The target was the ribonuclease P protein component from Chloroflexota.

Target sequence: MERHKKRQLRQEALAAGPRGFNMISLRNRADFERVRRTGRSWTHPFAVLVAGANNLPHSRFGFVASRQVGNAVVRNRSKRVLRAAVRATITQVPAGWDVILIARNGLRQRGLAEALVALRHLLRAAALRQPSAAAGA

Starting minibinder sequence: SIEETLAAMKERLQKTLSLVLKYPGISMDPKVGRGERRRARRRLEEALDEYFKLLNGYEALAAQ

All structures and binding effects described here came from computation, not from measurement.

The first step was E4A, and the predicted verdict on binding was neutral. Position 4, in the binder's first helix, made no lasting contact with the target as either glutamate or alanine, which probably explains why its charge was dispensable. The starting sequence remained the working design.

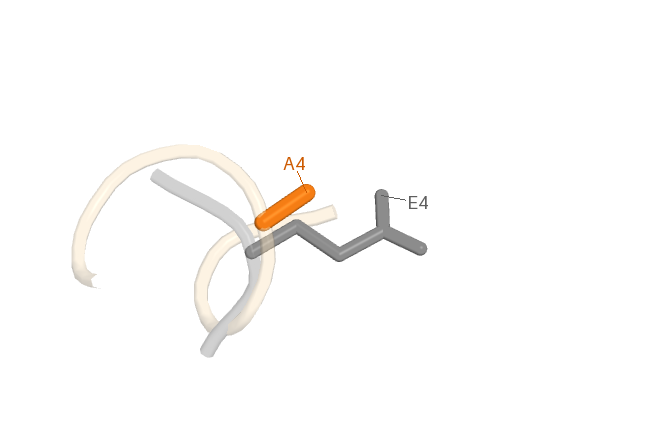
E4A is shown with the old side chain in gray and the new one in orange; target residues, blue in the close-ups, are too distant to appear here. Dashes in these pictures mark polar contacts in a single prediction; some don't hold up in repeat predictions, and the text doesn't count them.

Applied to this binder, L17F/K22W was predicted to be highly detrimental. In the first helix, L17 had rested against target V50, while K22 only grazed target R36. The phenylalanine spread across the target's strand residues S41, V48, V50 and I102, and the tryptophan lay against its E33 and R36. However, binder L21 lost target I100, and binder I26 lost target R29. The large rings may have made their contacts at the expense of the fit of the helix as a whole. Neither was kept.

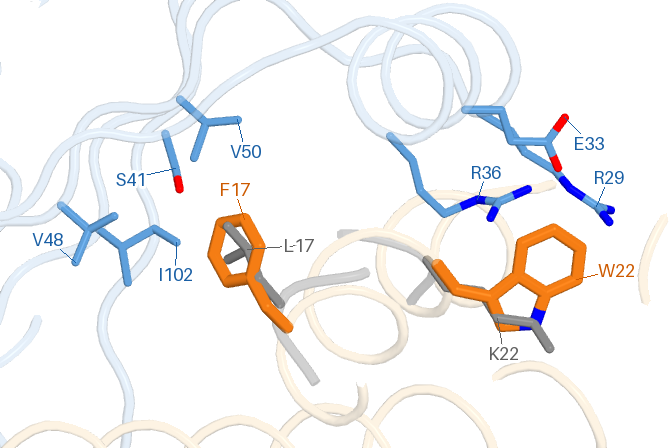
L17F/K22W is shown among target R29, E33, R36, S41, V48, V50 and I102.

The K22Q variant was expected to bind about as well as the working design. Glutamine settled against target R36 more fully than lysine had, while L48, in the binder's second helix, lost touch with target V64. Removing a positive charge beside the arginine brought no evident advantage, and K22 stayed.

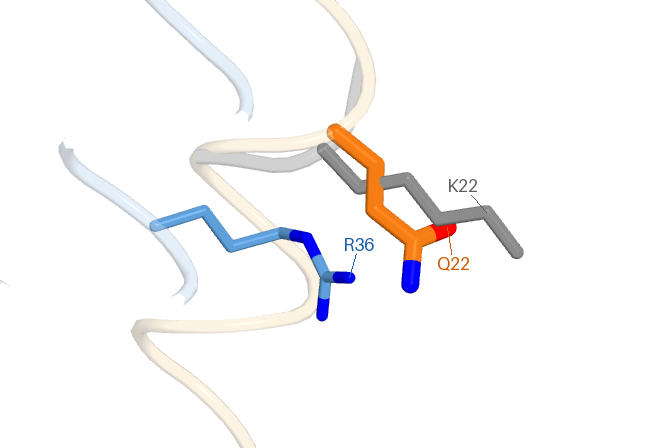
K22Q is shown beside target R36.

With Y51I/E59S, the model indicated a greatly weakened interface. In the second helix, Y51 had brushed target T43 and V48, and E59 had formed a salt bridge with target R104. The variant could not be placed reliably on the target, so its contacts were unknown. Serine cannot supply the charge for that bridge, a plausible cause of the decline, although losing the tyrosine may also have mattered. The pair was dropped.

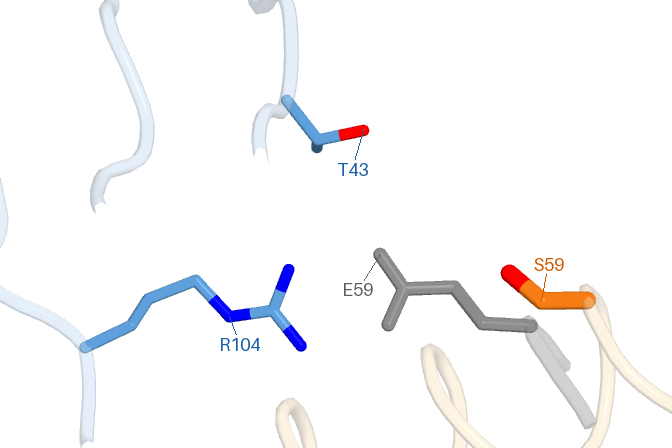
E59S is shown with target T43 and R104.

For S18E/E59Y, the computed verdict was strongly unfavorable. Binder S18, in the first helix, had made a hydrogen bond to target R36, so this step altered the partners of both that arginine and target R104. Glutamate might seem a natural match for R36, but no dependable binding arrangement emerged to show such a pairing. Tyrosine, meanwhile, removed the charge at binder position 59. The two effects could not be separated, and the working design stood.

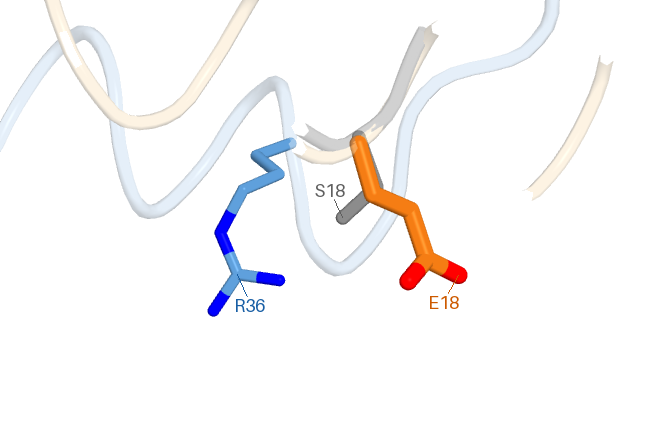
S18E is shown next to target R36.

The next step, S18D/V20I, was predicted to do substantial harm to binding. Aspartate replaced the serine's hydrogen bond with packing and a salt bridge to target R36, while isoleucine, like the valine before it, only skimmed target I102. On the second helix, binder D49 gave up its salt bridge to target R67 in favor of contact with Q68, and binder F52 lost target S66. A new ion pair thus coincided with losses elsewhere, perhaps because the binder had shifted. Both substitutions were set aside.

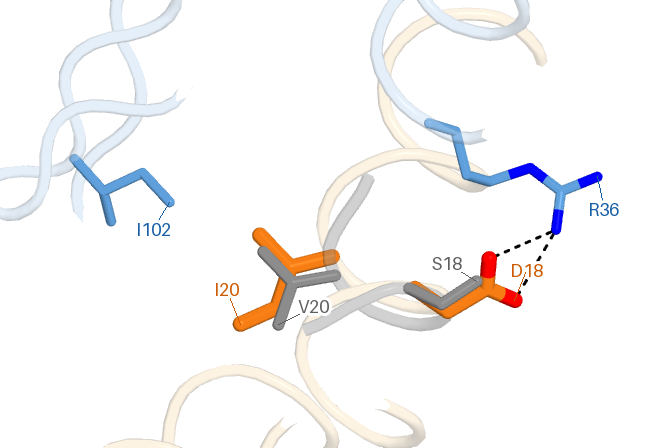
S18D/V20I is shown with target R36 and I102.

Compared with the working design, the E59D variant was expected to bind more weakly. Aspartate kept both the negative charge and the salt bridge to target R104, so the contacts alone did not explain the loss. Because it is a methylene group shorter, it may have reached the arginine with poorer geometry. Glutamate was retained.

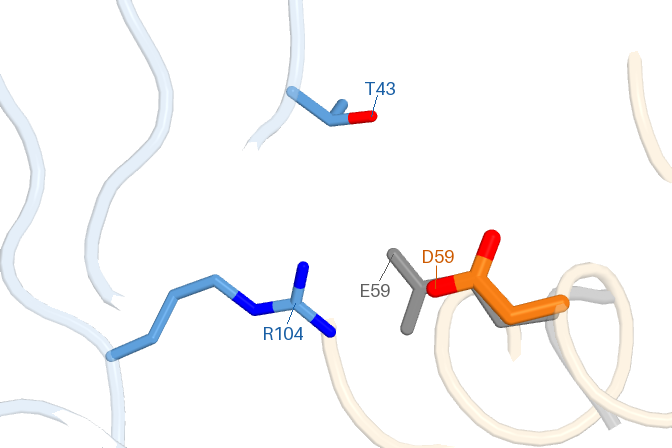
E59D is shown near target T43 and R104.

According to the model, L17Y severely weakened the interface. Leucine had packed against target V50, whereas the tyrosine variant had no trustworthy placement on the target. As a lone substitution, it pointed directly to binder position 17. Together with the earlier phenylalanine variant, it suggested that this patch of the target's sheet accommodated an aliphatic side chain better than a large, rigid ring. Leucine stayed.

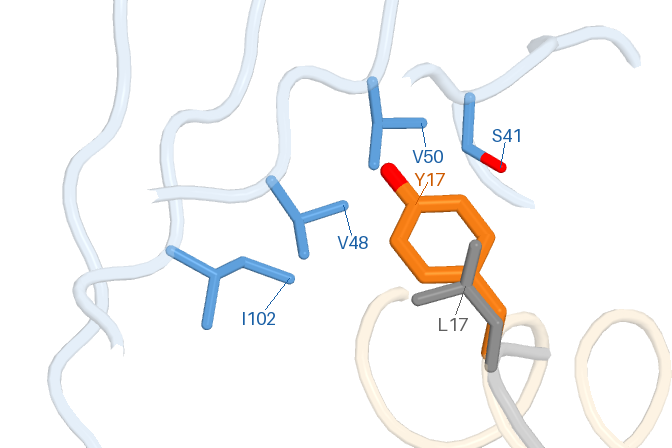
L17Y, laid onto the working design's pose, is shown with target S41, V48, V50 and I102.

The predicted verdict on I26E/F52E was neutral. Near the end of the first helix, E26 preserved the isoleucine's packing against target R29 and added a salt bridge to it. In the second helix, F52 had touched target V48, S66, I102 and R104. Its replacement lay against target R104 and N105, forming a salt bridge with the former and a hydrogen bond to the backbone of the latter. Binder D49 lost its bridge to target R67. The polar gains may simply have offset the losses, and the pair was not carried forward.

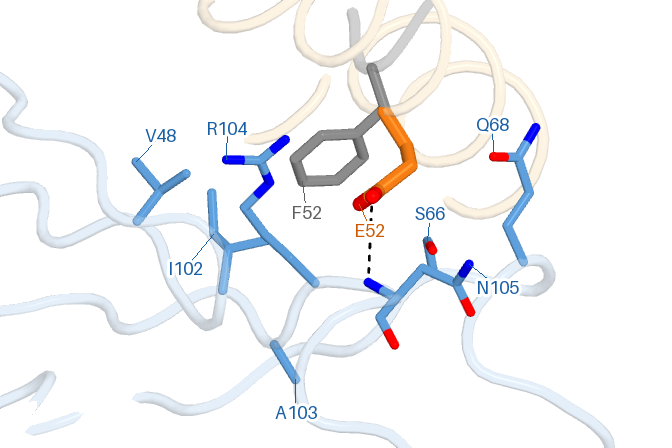
F52E is shown among target V48, S66, Q68, I102, R104 and N105.

Applied together, E4A/L21V was predicted to benefit binding. Position 4 again stayed clear of the target. In the first helix, L21 had packed against target R36, V50 and I100, and valine kept these partners while adding V35. Its binder neighbors also engaged more closely, V20 with target I102 and K22 with target R36. Since E4A alone had been neutral, the valine was the likely cause, its shorter side chain perhaps letting the helix sit nearer the target. This variant became the working design.

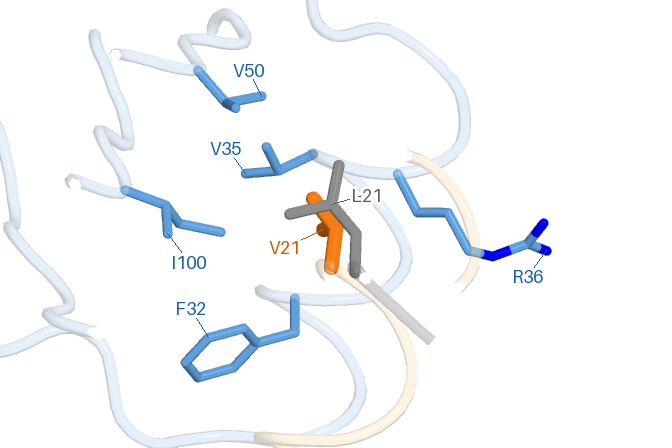
L21V is shown with target F32, V35, R36, V50 and I100.

Against that design, the V20K/K22G variant was expected to bind far more weakly. Binder V20 and K22 had been resting on target I102 and R36, respectively, and after their replacement the model found no convincing complex. Lysine would bring a charge to a hydrophobic contact, while glycine removes a side chain and tends to destabilize a helix. Either could have contributed, and neither was adopted.

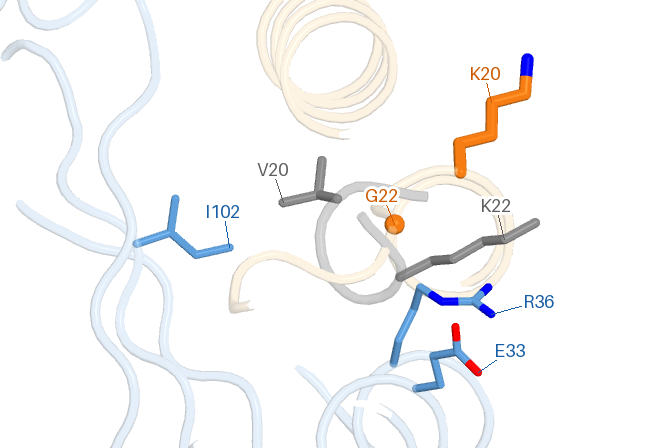
V20K/K22G is shown with target E33, R36 and I102.

Modelling of L17F/E59K pointed to a much weaker interface. Binder L17 had contacted target V50 and binder E59 had paired with target R104, but the variant's position was too uncertain to assign new contacts. It combined an aromatic ring at position 17 with a positive charge where an acid had faced arginine. Crowding and repulsion were both reasonable explanations, and the working design was unchanged.

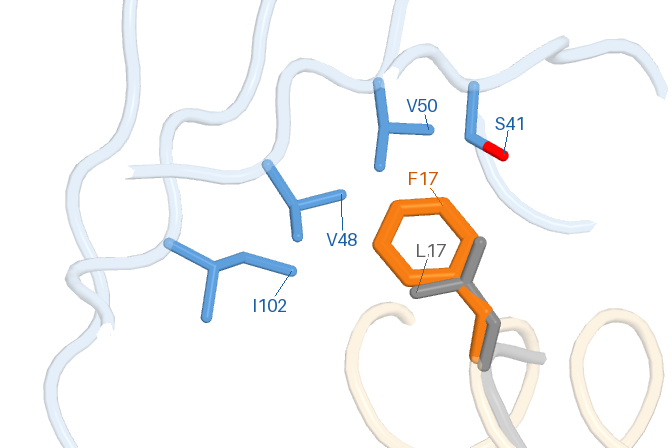
L17F, superimposed on the working design's pose, is shown with target S41, V48, V50 and I102.

For F52I, the computed verdict was favorable. Phenylalanine had lain against target V48, I102 and R104, whereas isoleucine met target S66 and Q68. Nearby, binder K53 gained packing with target Q68 and binder N56 a hydrogen bond to target N105, although binder E45 lost its packing and backbone hydrogen bond with target R67. The smaller, branched side chain may have allowed this stretch of the second helix to settle against the target's polar residues. I52 joined A4 and V21 in the working design.

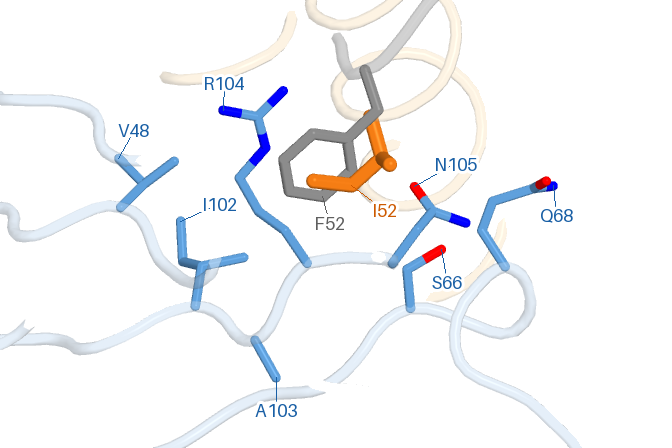
F52I is shown among target V48, S66, Q68, I102, R104 and N105.

In this background, V21A/M28Q was predicted to be very damaging to binding. Alanine kept contact with target R36 but no longer reached V35 or I100. At the end of the first helix, M28 had packed against target F32, while glutamine made only glancing contact with target L26, R27 and F32. Binder Y51 also lost target V48. Both substitutions reduced hydrophobic contact, so they may have shared responsibility, and both were discarded.

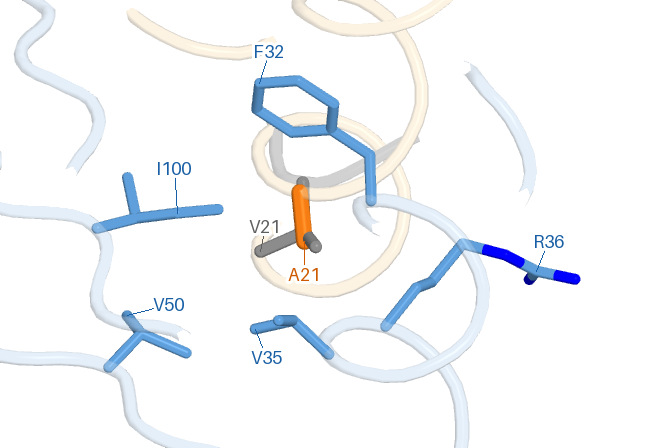
V21A is shown with target F32, V35, R36, V50 and I100.

The V21L variant was expected to bind less tightly than the working design. Restoring leucine exchanged contact with target V35 for V50, while keeping target R36 and I100. Binder V20 and K22 lost their packing against target I102 and R36. This reversal isolated position 21 and supported the idea that leucine held its neighbors away from the surface. Valine was retained.

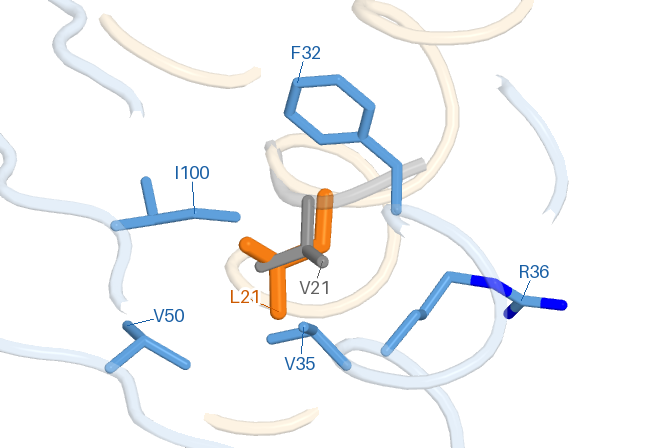
V21L is shown with target F32, V35, R36, V50 and I100.

For P24A/E45K, the model indicated a stronger interface. Alanine in the first helix packed against target F32, as proline had, and lysine in the second lay along target R67, which glutamate had scarcely reached. Binder V21 gained contact with target F32. In the binder's loop, D29 traded its salt bridge with target R29 for a hydrogen bond to that residue's backbone and contact with target N28, while binder V20 and K22 lost their packing. Removing proline may have relaxed the helix, but neither substitution was examined alone. Both entered the working design.

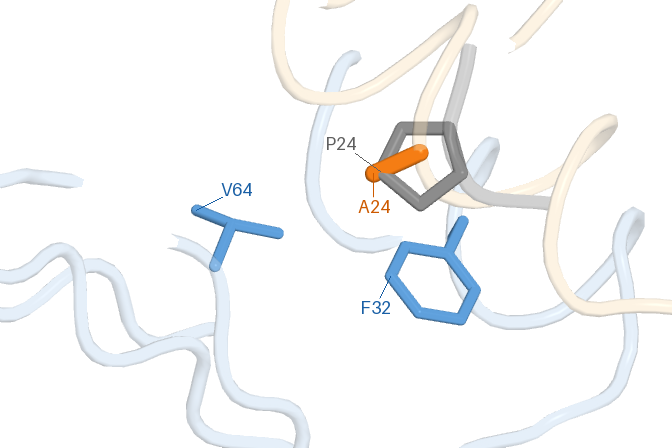
P24A is shown beside target F32 and V64.

Introducing S18F/A24W was predicted to be detrimental to binding. Phenylalanine still touched target R36 but could not make the serine's hydrogen bond. Tryptophan extended beyond target F32 to G62, F63, V64 and I100. At the same time, binder D29 lost target N28 and the backbone hydrogen bond to R29, and binder E36 lost a salt bridge to that same arginine. The added bulk may have displaced the region where the binder's helices join. The pair was not kept.

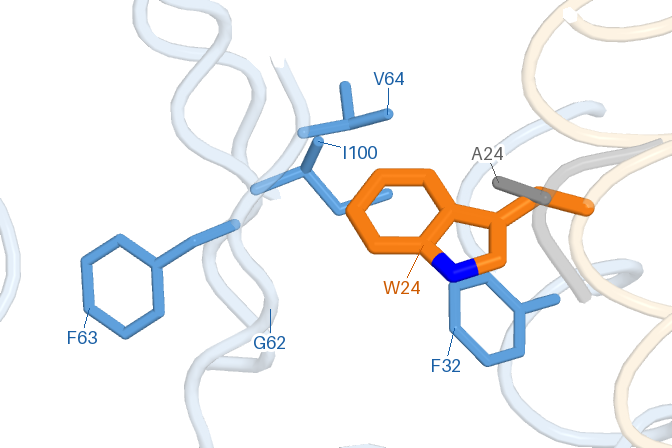
A24W is shown among target F32, G62, F63, V64 and I100.

Set against the working design, the S18Q/M28D variant was expected to bind more weakly. Glutamine lay against target R36 without the serine's hydrogen bond. Aspartate gave up the methionine's contact with target F32 and only grazed target R27. Either loss could have accounted for the result, and the working design remained as it was.

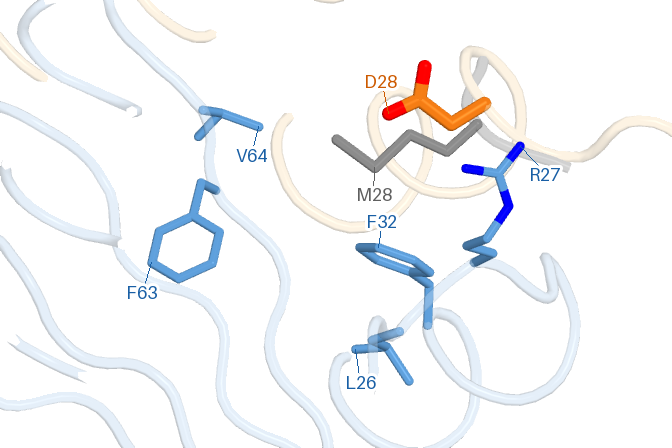
M28D is shown with target L26, R27, F32, F63 and V64.

The best design of the series carried E4A/L21V/P24A/E45K/F52I. It was predicted to bind far better than the starting sequence, and its interface was modelled with confidence.

Final minibinder sequence: SIEATLAAMKERLQKTLSLVVKYAGISMDPKVGRGERRRARRRLKEALDEYIKLLNGYEALAAQ

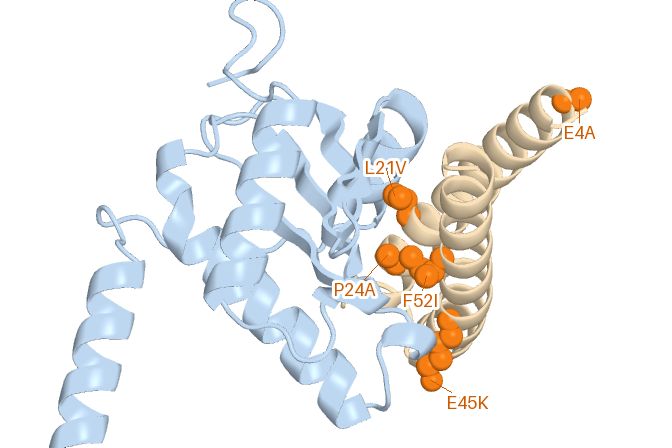
The whole final complex is shown with the target in pale blue, the binder in pale orange and the side chains that differ from the start as orange spheres.

Along the binder's first helix, the predictions favored nonpolar side chains of modest size: L17 against target V50, V21 among target F32, V35, R36 and I100, and A24 and M28 against target F32. The preference for valine over leucine at position 21 was especially well supported. Binder S18 supplied a hydrogen bond to target R36. Every variant that replaced S18 or M28 fared worse, although each also carried another substitution. Around the turn between the helices, binder I26, D29 and E36 engaged target R29.

Along the second helix, the predictions favored aliphatic packing beside well-placed polar groups. Binder L48 covered target V64 to S66, I52 met target S66 and Q68, and L55 rested on target T43 and R104. Binder D49 formed a salt bridge with target R67, with binder K45 alongside, and binder N56 made hydrogen bonds to target R104 and N105. At binder position 59, both the charge and the reach of glutamate appeared to suit target R104.

The designs to avoid, by these predictions, were those with aromatic rings at binder position 17, a shortened, neutralized or reversed charge at position 59, or, less certainly, a polar replacement for M28. Neither an extra salt bridge nor a wider spread of contacts guaranteed a gain. The predictions tended to favor side chains that filled their own sites while leaving their neighbors room to reach the target.